Minibinder mutations against a DUF4375 domain-containing protein from Terriglobia

The binder covered a largely helical surface of the target, a DUF4375 domain-containing protein from Terriglobia, where aliphatic and aromatic side chains lay among several acidic ones. All structures and binding effects here were computed, and only experiments could confirm them.

Target sequence: MDADSSRRTWQVLELSDADLLEAIQRILTERASGDPYGEDGAFAANIANLSPGLRAMAATHWLDISLALDSITWHFGNFGEPGLVAATEAGLRELGLHELAGCFAEARDLMIPLLSHCTEADGNPYDILNQSGLQERGKELDTRAEAIADLARDESLIYEAWIQYARQHPERVFDV

Starting minibinder, 77 residues: MSLAELMEAAESGFEDVSIEDLIEVLEEALEEGVDEEELEVIREAIRKFYRRNPFPKGVRKLLALFRKLKKQVRAQQ

Backbone model:
């Protein structure tokens, strides 16, 4: 084990939020390899080997990007592999983000069946919602997820949860 | 990098676009305004950047600027 990658509980408690987030991102760069856009389950299988906290962070990272760039319903058009979807919901619950996890599960139940019968030629996720007459349900979920995400004290509810989690459970994130 | 340069980089799949380039483009876009087509190019550039650099340093600023730009464009409609 590389001693420089290890941290004692007191070392974690002394890091600033920015330094703690950087430390987590460095570990994820080293250990969470693979293509989250892939459909073969390799990424989900790889992150399953991580500690509970790192696994939660590796999966929820992509939801944070979806919420910033796209939406919770669009998320499944990019990250719809079943193992990763399961890891993302479990990760939100591990991080204590239960309201977002519930919204995510409802969005999964809407989008995965719709997208499973479609190809890229059938349009983007919003096109498919519109073609199915489900655009108002999709908008309700997107609006709800945005409202939950806007509860953040800073710029990202999910990154705030990473920081809080790592301070409360450093043994689930670092080799302490 | 300018927004015009990013629009041209789309033809090459945004190779070699750095996080600093994207931040500069976003700051220009917020100041001058963009339409939906330009917003979509910026979104795709960020998406491709993340695919190459899954856990980059400085990601909070990049995504915060994009969230702000997205809200600005939405408000113009």
């Amino acid at each position: 084990m590389d001693a420089d990658s290890s941290r004692r509980t007191w070392q974690v408690l002394e890091l600033s939020d920015a330094d703690l987030l950087e430390a987590i991102q460095r570990i994820l760069t080293e250990r969470a390899s693979g293509d989250p856009y892939g459909e073969d389950g390799a990424f989900a299988a790889n992150i399953a080997n991580l500690s509970p906290g790192l696994r939660a962070m590796a999966a929820t990272h992509w939801l944070d990007i979806s919420l910033a760039l796209d939406s919770i319903t669009w998320h499944f058009g990019n990250f719809g592999e079943p193992g990763l979807v399961a890891a993302t919901e479990a990760g939100l619950r591990e991080l204590g983000l239960h309201e977002l996890a519930g919204c995510f599960a409802e969005a999964r139940d809407l989008m995965i069946p719709l997208l499973s019968h479609c190809t890229e030629a059938d349009g983007n996720p919003y096109d498919i919602l519109n073609q199915s007459g489900l655009q108002e349900r999709g908008k309700e979920l997107d609006t709800r997820a945005e409202a939950i995400a806007d509860l953040a004290r800073d710029e990202s509810l999910i990154y705030e949860a990473w920081i809080q989690y790592a301070r409360q459970h450093p043994e689930r994130v670092f080799d302490v | 990098m300018s927004l015009a340069e990013l629009m041209e980089a789309a033809e090459s799949g945004f190779e070699d676009v750095s996080i600093e380039d994207l931040i500069e483009v976003l700051e220009e876009a917020l100041e001058e305004g963009v339409d939906e087509e330009e917003l979509e190019v910026i979104r795709e550039a960020i998406r491709k950047f993340y695919r190459r650099n899954p856990f980059p340093k400085g990601v909070r600023k990049l995504l915060a600027l994009f969230r702000k730009l997205k809200k600005q464009v939405r408000a113009q409609q």

The binder met this surface with helix 3, helix 4 and the loop between them. Each trial mutated the binder and was compared with the parent, meaning the best design up to that point.

Trial 1 made F66I in helix 4, and the modelled interaction became weaker. Isoleucine still lay against target L69, as phenylalanine had. Elsewhere, binder R43 lost its contact with L69, while binder K70 gained a hydrogen bond to the backbone of target D70. The smaller, branched side chain may have covered the leucine less well.

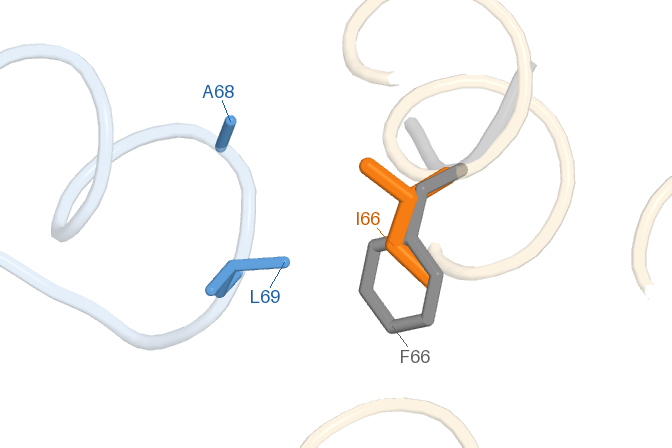
F66I near target A68 and L69, with the old side chain in gray, the new one in orange and target residues in blue. Throughout, dashed lines are the polar contacts of just the one model drawn; only those that persist from model to model count as bonds in the text.

In trial 2, R47Q in helix 3 strengthened the modelled interaction. Arginine had formed a salt bridge with target D70, whereas glutamine only grazed target Y37, L69 and N78. Binder R43 also lost a hydrogen bond to the L69 backbone. These losses did not explain the gain, though they suggested that this bridge was dispensable. Q47 was carried forward.

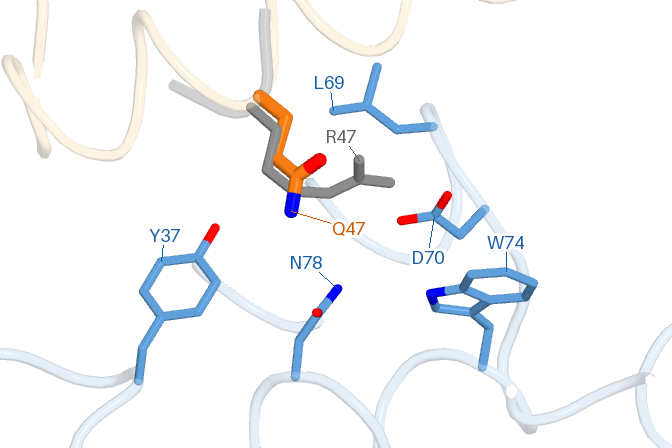
R47Q beside target Y37, L69, D70, W74 and N78.

Trial 3 combined R43F, Q47T and R51Y in helix 3 with F55T in the loop, and the modelled interaction was far weaker. The variant could not be placed reliably on the target, so its contacts were unknown. In the parent, R43 and R51 had paired with target D70 and D35, and F55 had rested against target Q25, L28, A32 and H61. Removing two positive charges and a ring together may have left too little to anchor the binder.

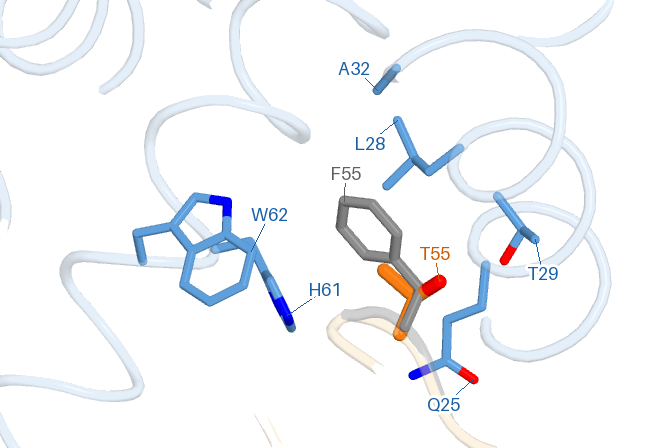
F55T, with the variant laid onto the parent's pose, near target Q25, L28, A32 and H61.

Trial 4 introduced K57R in the loop and K71R in helix 4, giving a weaker modelled interaction. The lysines had formed salt bridges with target E22 and D150, respectively. R57 instead sat near the positive charge of target R26, and R71 found no lasting partner. Keeping the charge had preserved neither bridge, and repulsion from R26 may have added to the cost.

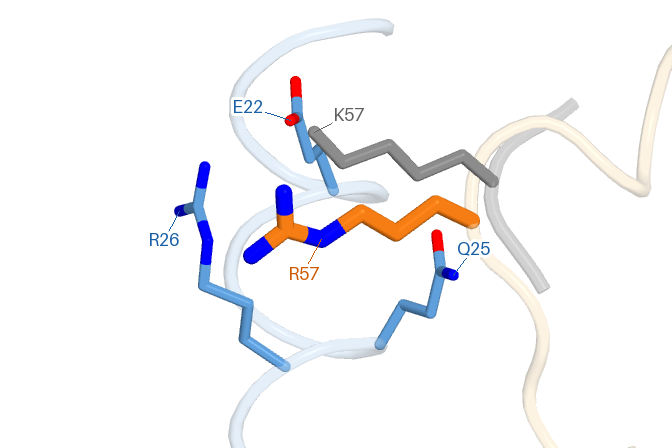
K57R beside target E22, Q25 and R26.

With R60V and K71L in helix 4, trial 5 left the modelled interaction about the same. R60 had touched target L21 and Y159 and paired with D154, while valine lay against target E155 and Y159. L71 made no stable contact in place of the D150 bridge. Both bridges could apparently be spared here, perhaps because exposed charge pairs gain little over contact with water. The parent was retained.

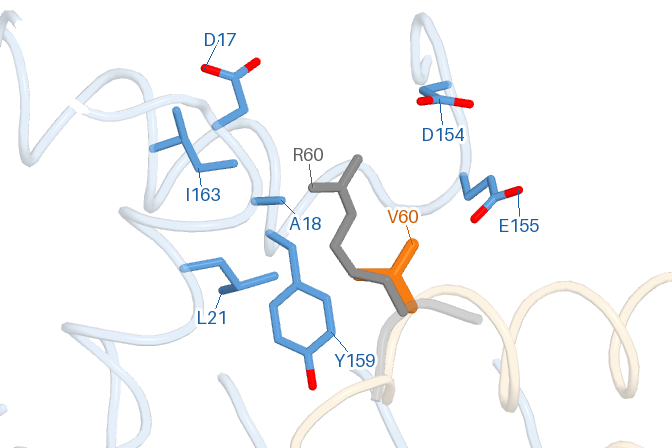
R60V near target L21, D154, E155 and Y159.

Trial 6 tested K70R alone in helix 4, with essentially no change in the modelled interaction. Lysine had donated a hydrogen bond to the backbone of target A68. Arginine, which has more donor groups, kept that bond and also touched target D70 and bonded to its backbone. The added contacts brought no clear benefit, and the mutation was not kept.

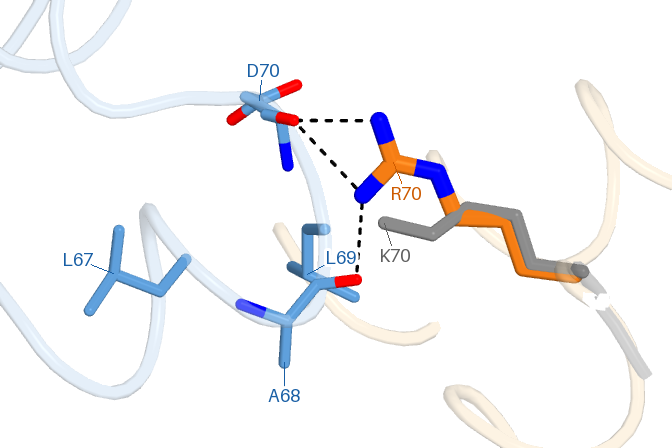
K70R next to target L67, A68, L69 and D70.

Trial 7 joined Q47E in helix 3 to R67M, K70L and K71E in helix 4, and the modelled interaction weakened sharply. E47 remained at the fringe of the interface. M67 kept the contact with target A68 but lost arginine's salt bridge to target D64 and its hydrogen bond to the E155 backbone. L70 could not bond to the A68 backbone, and E71 lost the bridge to target D150. Removing three positive charges and adding two negative ones probably suited this acidic surface poorly.

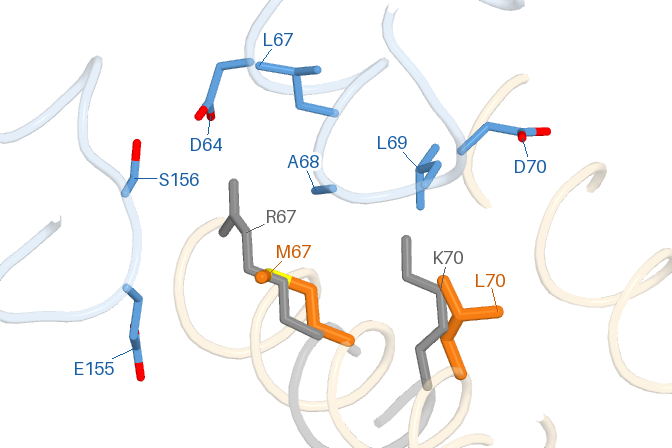
R67M and K70L near target D64, A68, D70 and E155.

In trial 8, Y50F in helix 3, P56G in the loop, and R67Y and K70M in helix 4 made the modelled interaction much weaker. F50 kept its contact with target I65 and added L69, while G56 lost proline's faint contact with target Q25. Y67 hydrogen-bonded to target D150 but gave up the D64 bridge, and M70 lost the bond to the A68 backbone. Binder V59, R60 and A64 also lost contacts along target D154 to Y159. As in trial 7, positions 67 and 70 had both lost their charge, a possible shared cause that neither trial isolated.

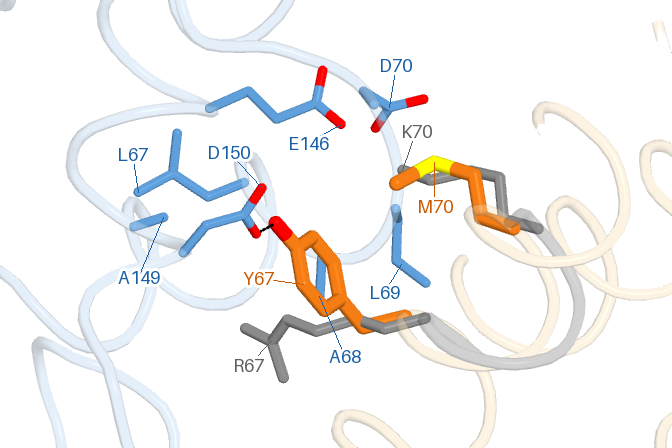
R67Y and K70M near target L67, A68 and D150.

Trial 9 paired P54W in the loop with K61N in helix 4, and the modelled interaction came out weaker. Tryptophan kept proline's contact with target W62 and the backbone hydrogen bond to target H61, and it also reached target A32 and F43. N61 lost a marginal contact with target E155. Meanwhile, binder F55, V59 and R60 lost their contacts with A32, Y159 and D154, respectively, so the bulky ring may have displaced its neighbours.

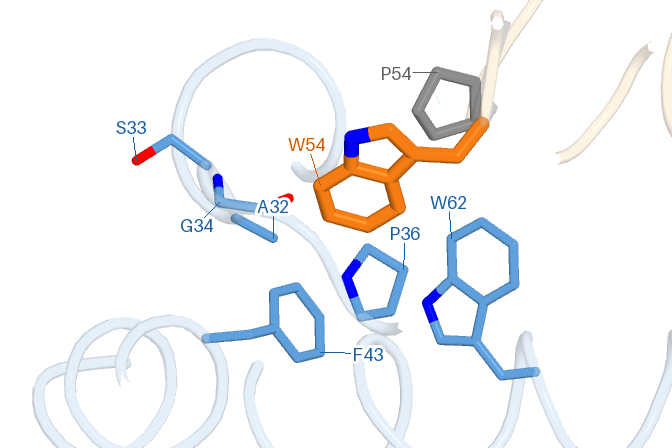
P54W near target A32, F43 and W62.

Trial 10 made Q47H and R51K in helix 3 and L63V and K70R in helix 4, which weakened the modelled interaction. H47 added hydrogen bonds to target Y37 and D70, K51 kept the bridge to target D35, and R70 added a bond to the D70 backbone. However, V63 touched only target A68, where leucine had also reached I65, and binder R67 lost its D64 bridge. Those losses may have outweighed the new hydrogen bonds.

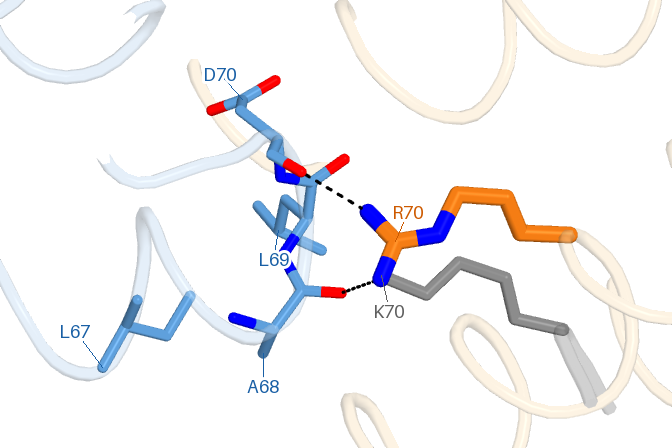
K70R beside target L67, A68, L69 and D70.

For trial 11, I46V and Y50H in helix 3 came with R60G and K70Y in helix 4, and the modelled interaction was far weaker. V46 and H50 still met target L69 and I65, though with smaller side chains. G60 lost arginine's close contacts with target L21, D154 and Y159, and Y70 had no stable partner. Binder R74 also lost its bridge to target E146. Since valine had been tolerated at position 60, glycine's lack of a side chain and poor helix propensity were likelier problems there than the missing charge.

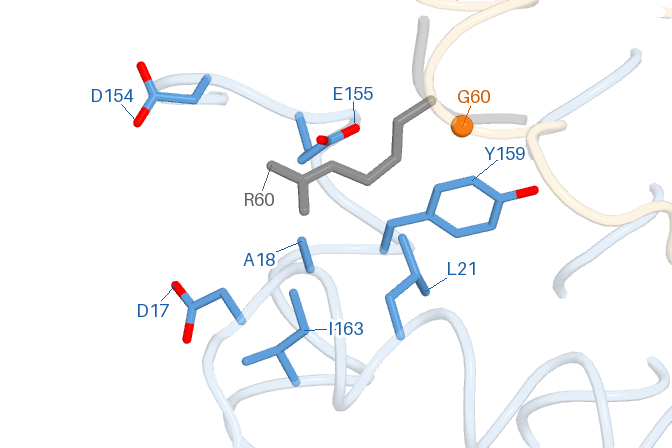
R60G near target L21, D154, E155 and Y159.

Trial 12, with R43G in helix 3 and A64H in helix 4, produced a weaker modelled interaction. Arginine had lain against target L69 and paired with D70, whereas glycine hardly reached L69. Histidine touched target E155 as alanine had. The contacts pointed to R43G as the likelier cause, although it was not tested alone.

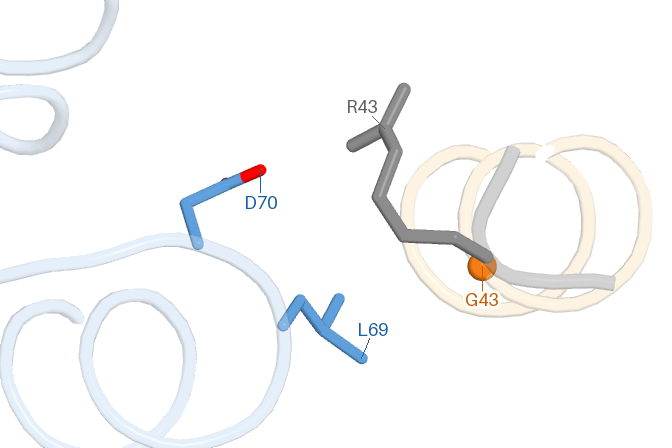
R43G beside target L69 and D70.

Trial 13 brought together F55Y and K57I in the loop and R60K and K70R in helix 4, and the modelled interaction grew stronger. Y55 kept the ring's contacts with target L28, A32 and H61, and added hydrogen bonds to target W62 and the A58 backbone. I57 replaced the salt bridge to target E22 with a packing contact. K60 lay against target L21, E155 and Y159, and R70 bonded to the backbone of target L67, A68 and D70. A hydroxyl finding partners in a partly nonpolar pocket was a plausible source of the gain, but the four mutations shared the credit, and all were carried forward.

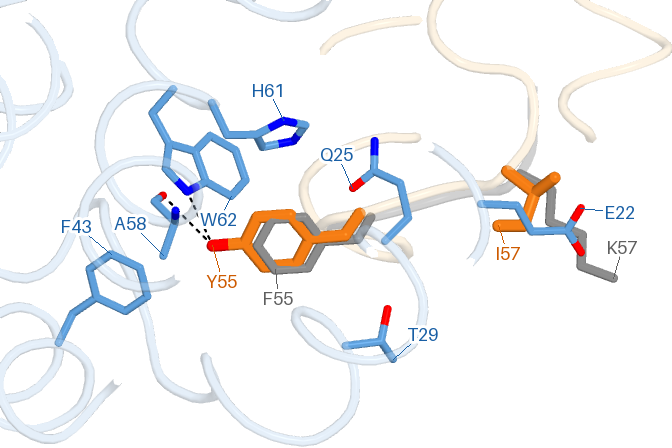
F55Y and K57I near target E22, A58, H61 and W62.

Trial 14 added P56A in the loop and V59S in helix 4, and a stronger modelled interaction resulted. Proline had only brushed target Q25, while alanine hydrogen-bonded to it through the backbone, possibly using the amide hydrogen that proline lacks. Serine kept valine's contact with target Y159. Both mutations entered the parent.

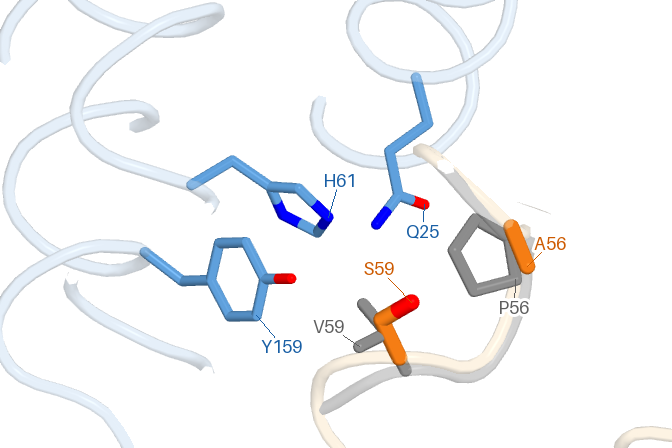
V59S and P56A near target Q25, H61 and Y159.

In trial 15, Y50P in helix 3, Y55M in the loop, and K60R and L63F in helix 4 greatly weakened the modelled interaction. M55 touched only target T29, losing all of tyrosine's contacts, and the backbone hydrogen bonds of binder P54 and A56 disappeared. P50 touched target W62 and I65, but proline may have distorted the helix. R60 paired with target E155 instead of D154, and F63 added target I65 and L69, evidently too little to offset a dislodged loop.

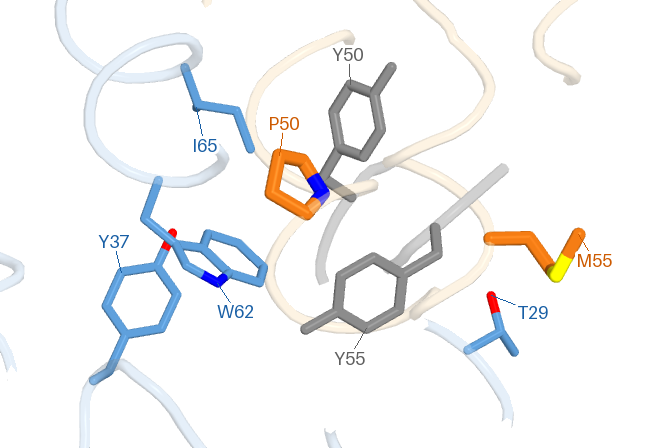
Y55M and Y50P, with the parent laid onto the new pose, near target T29, Y37, W62 and I65.

The best design came from trial 14 and carried R47Q, F55Y, P56A, K57I, V59S, R60K and K70R. Its modelled interaction was far stronger than the starting design's, and its interface was predicted with confidence.

Final sequence: MSLAELMEAAESGFEDVSIEDLIEVLEEALEEGVDEEELEVIREAIQKFYRRNPYAIGSKKLLALFRKLRKQVRAQQ

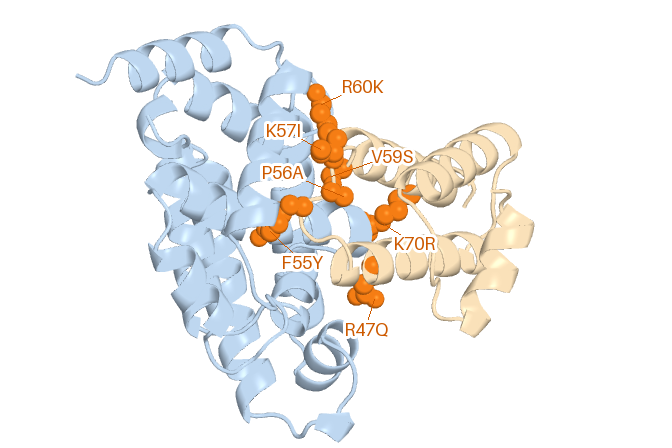
The final complex, with the target in pale blue, the binder in pale orange and side chains that differ from the start as orange spheres.

Overall, the predictions favored a tyrosine at binder position 55, reaching target A58, H61 and W62, flanked by P54 and A56 making backbone hydrogen bonds to target H61 and Q25. They favored substantial hydrophobic or aromatic side chains at binder positions 46, 50, 63 and 66, over target I65, A68 and L69. Arginine suited positions 43 and 67, opposite target D70 and D64, and either lysine or arginine suited position 70, facing the target backbone around A68. Charge appeared optional at 57, 60 and 71, and neutral glutamine was preferred to arginine at 47. The changes to avoid, mostly inferred from combined mutations, were removing the ring at 55, crowding the loop at 54, placing arginine near target R26, putting glycine or proline into the contacting helices, and stripping several positive charges at once.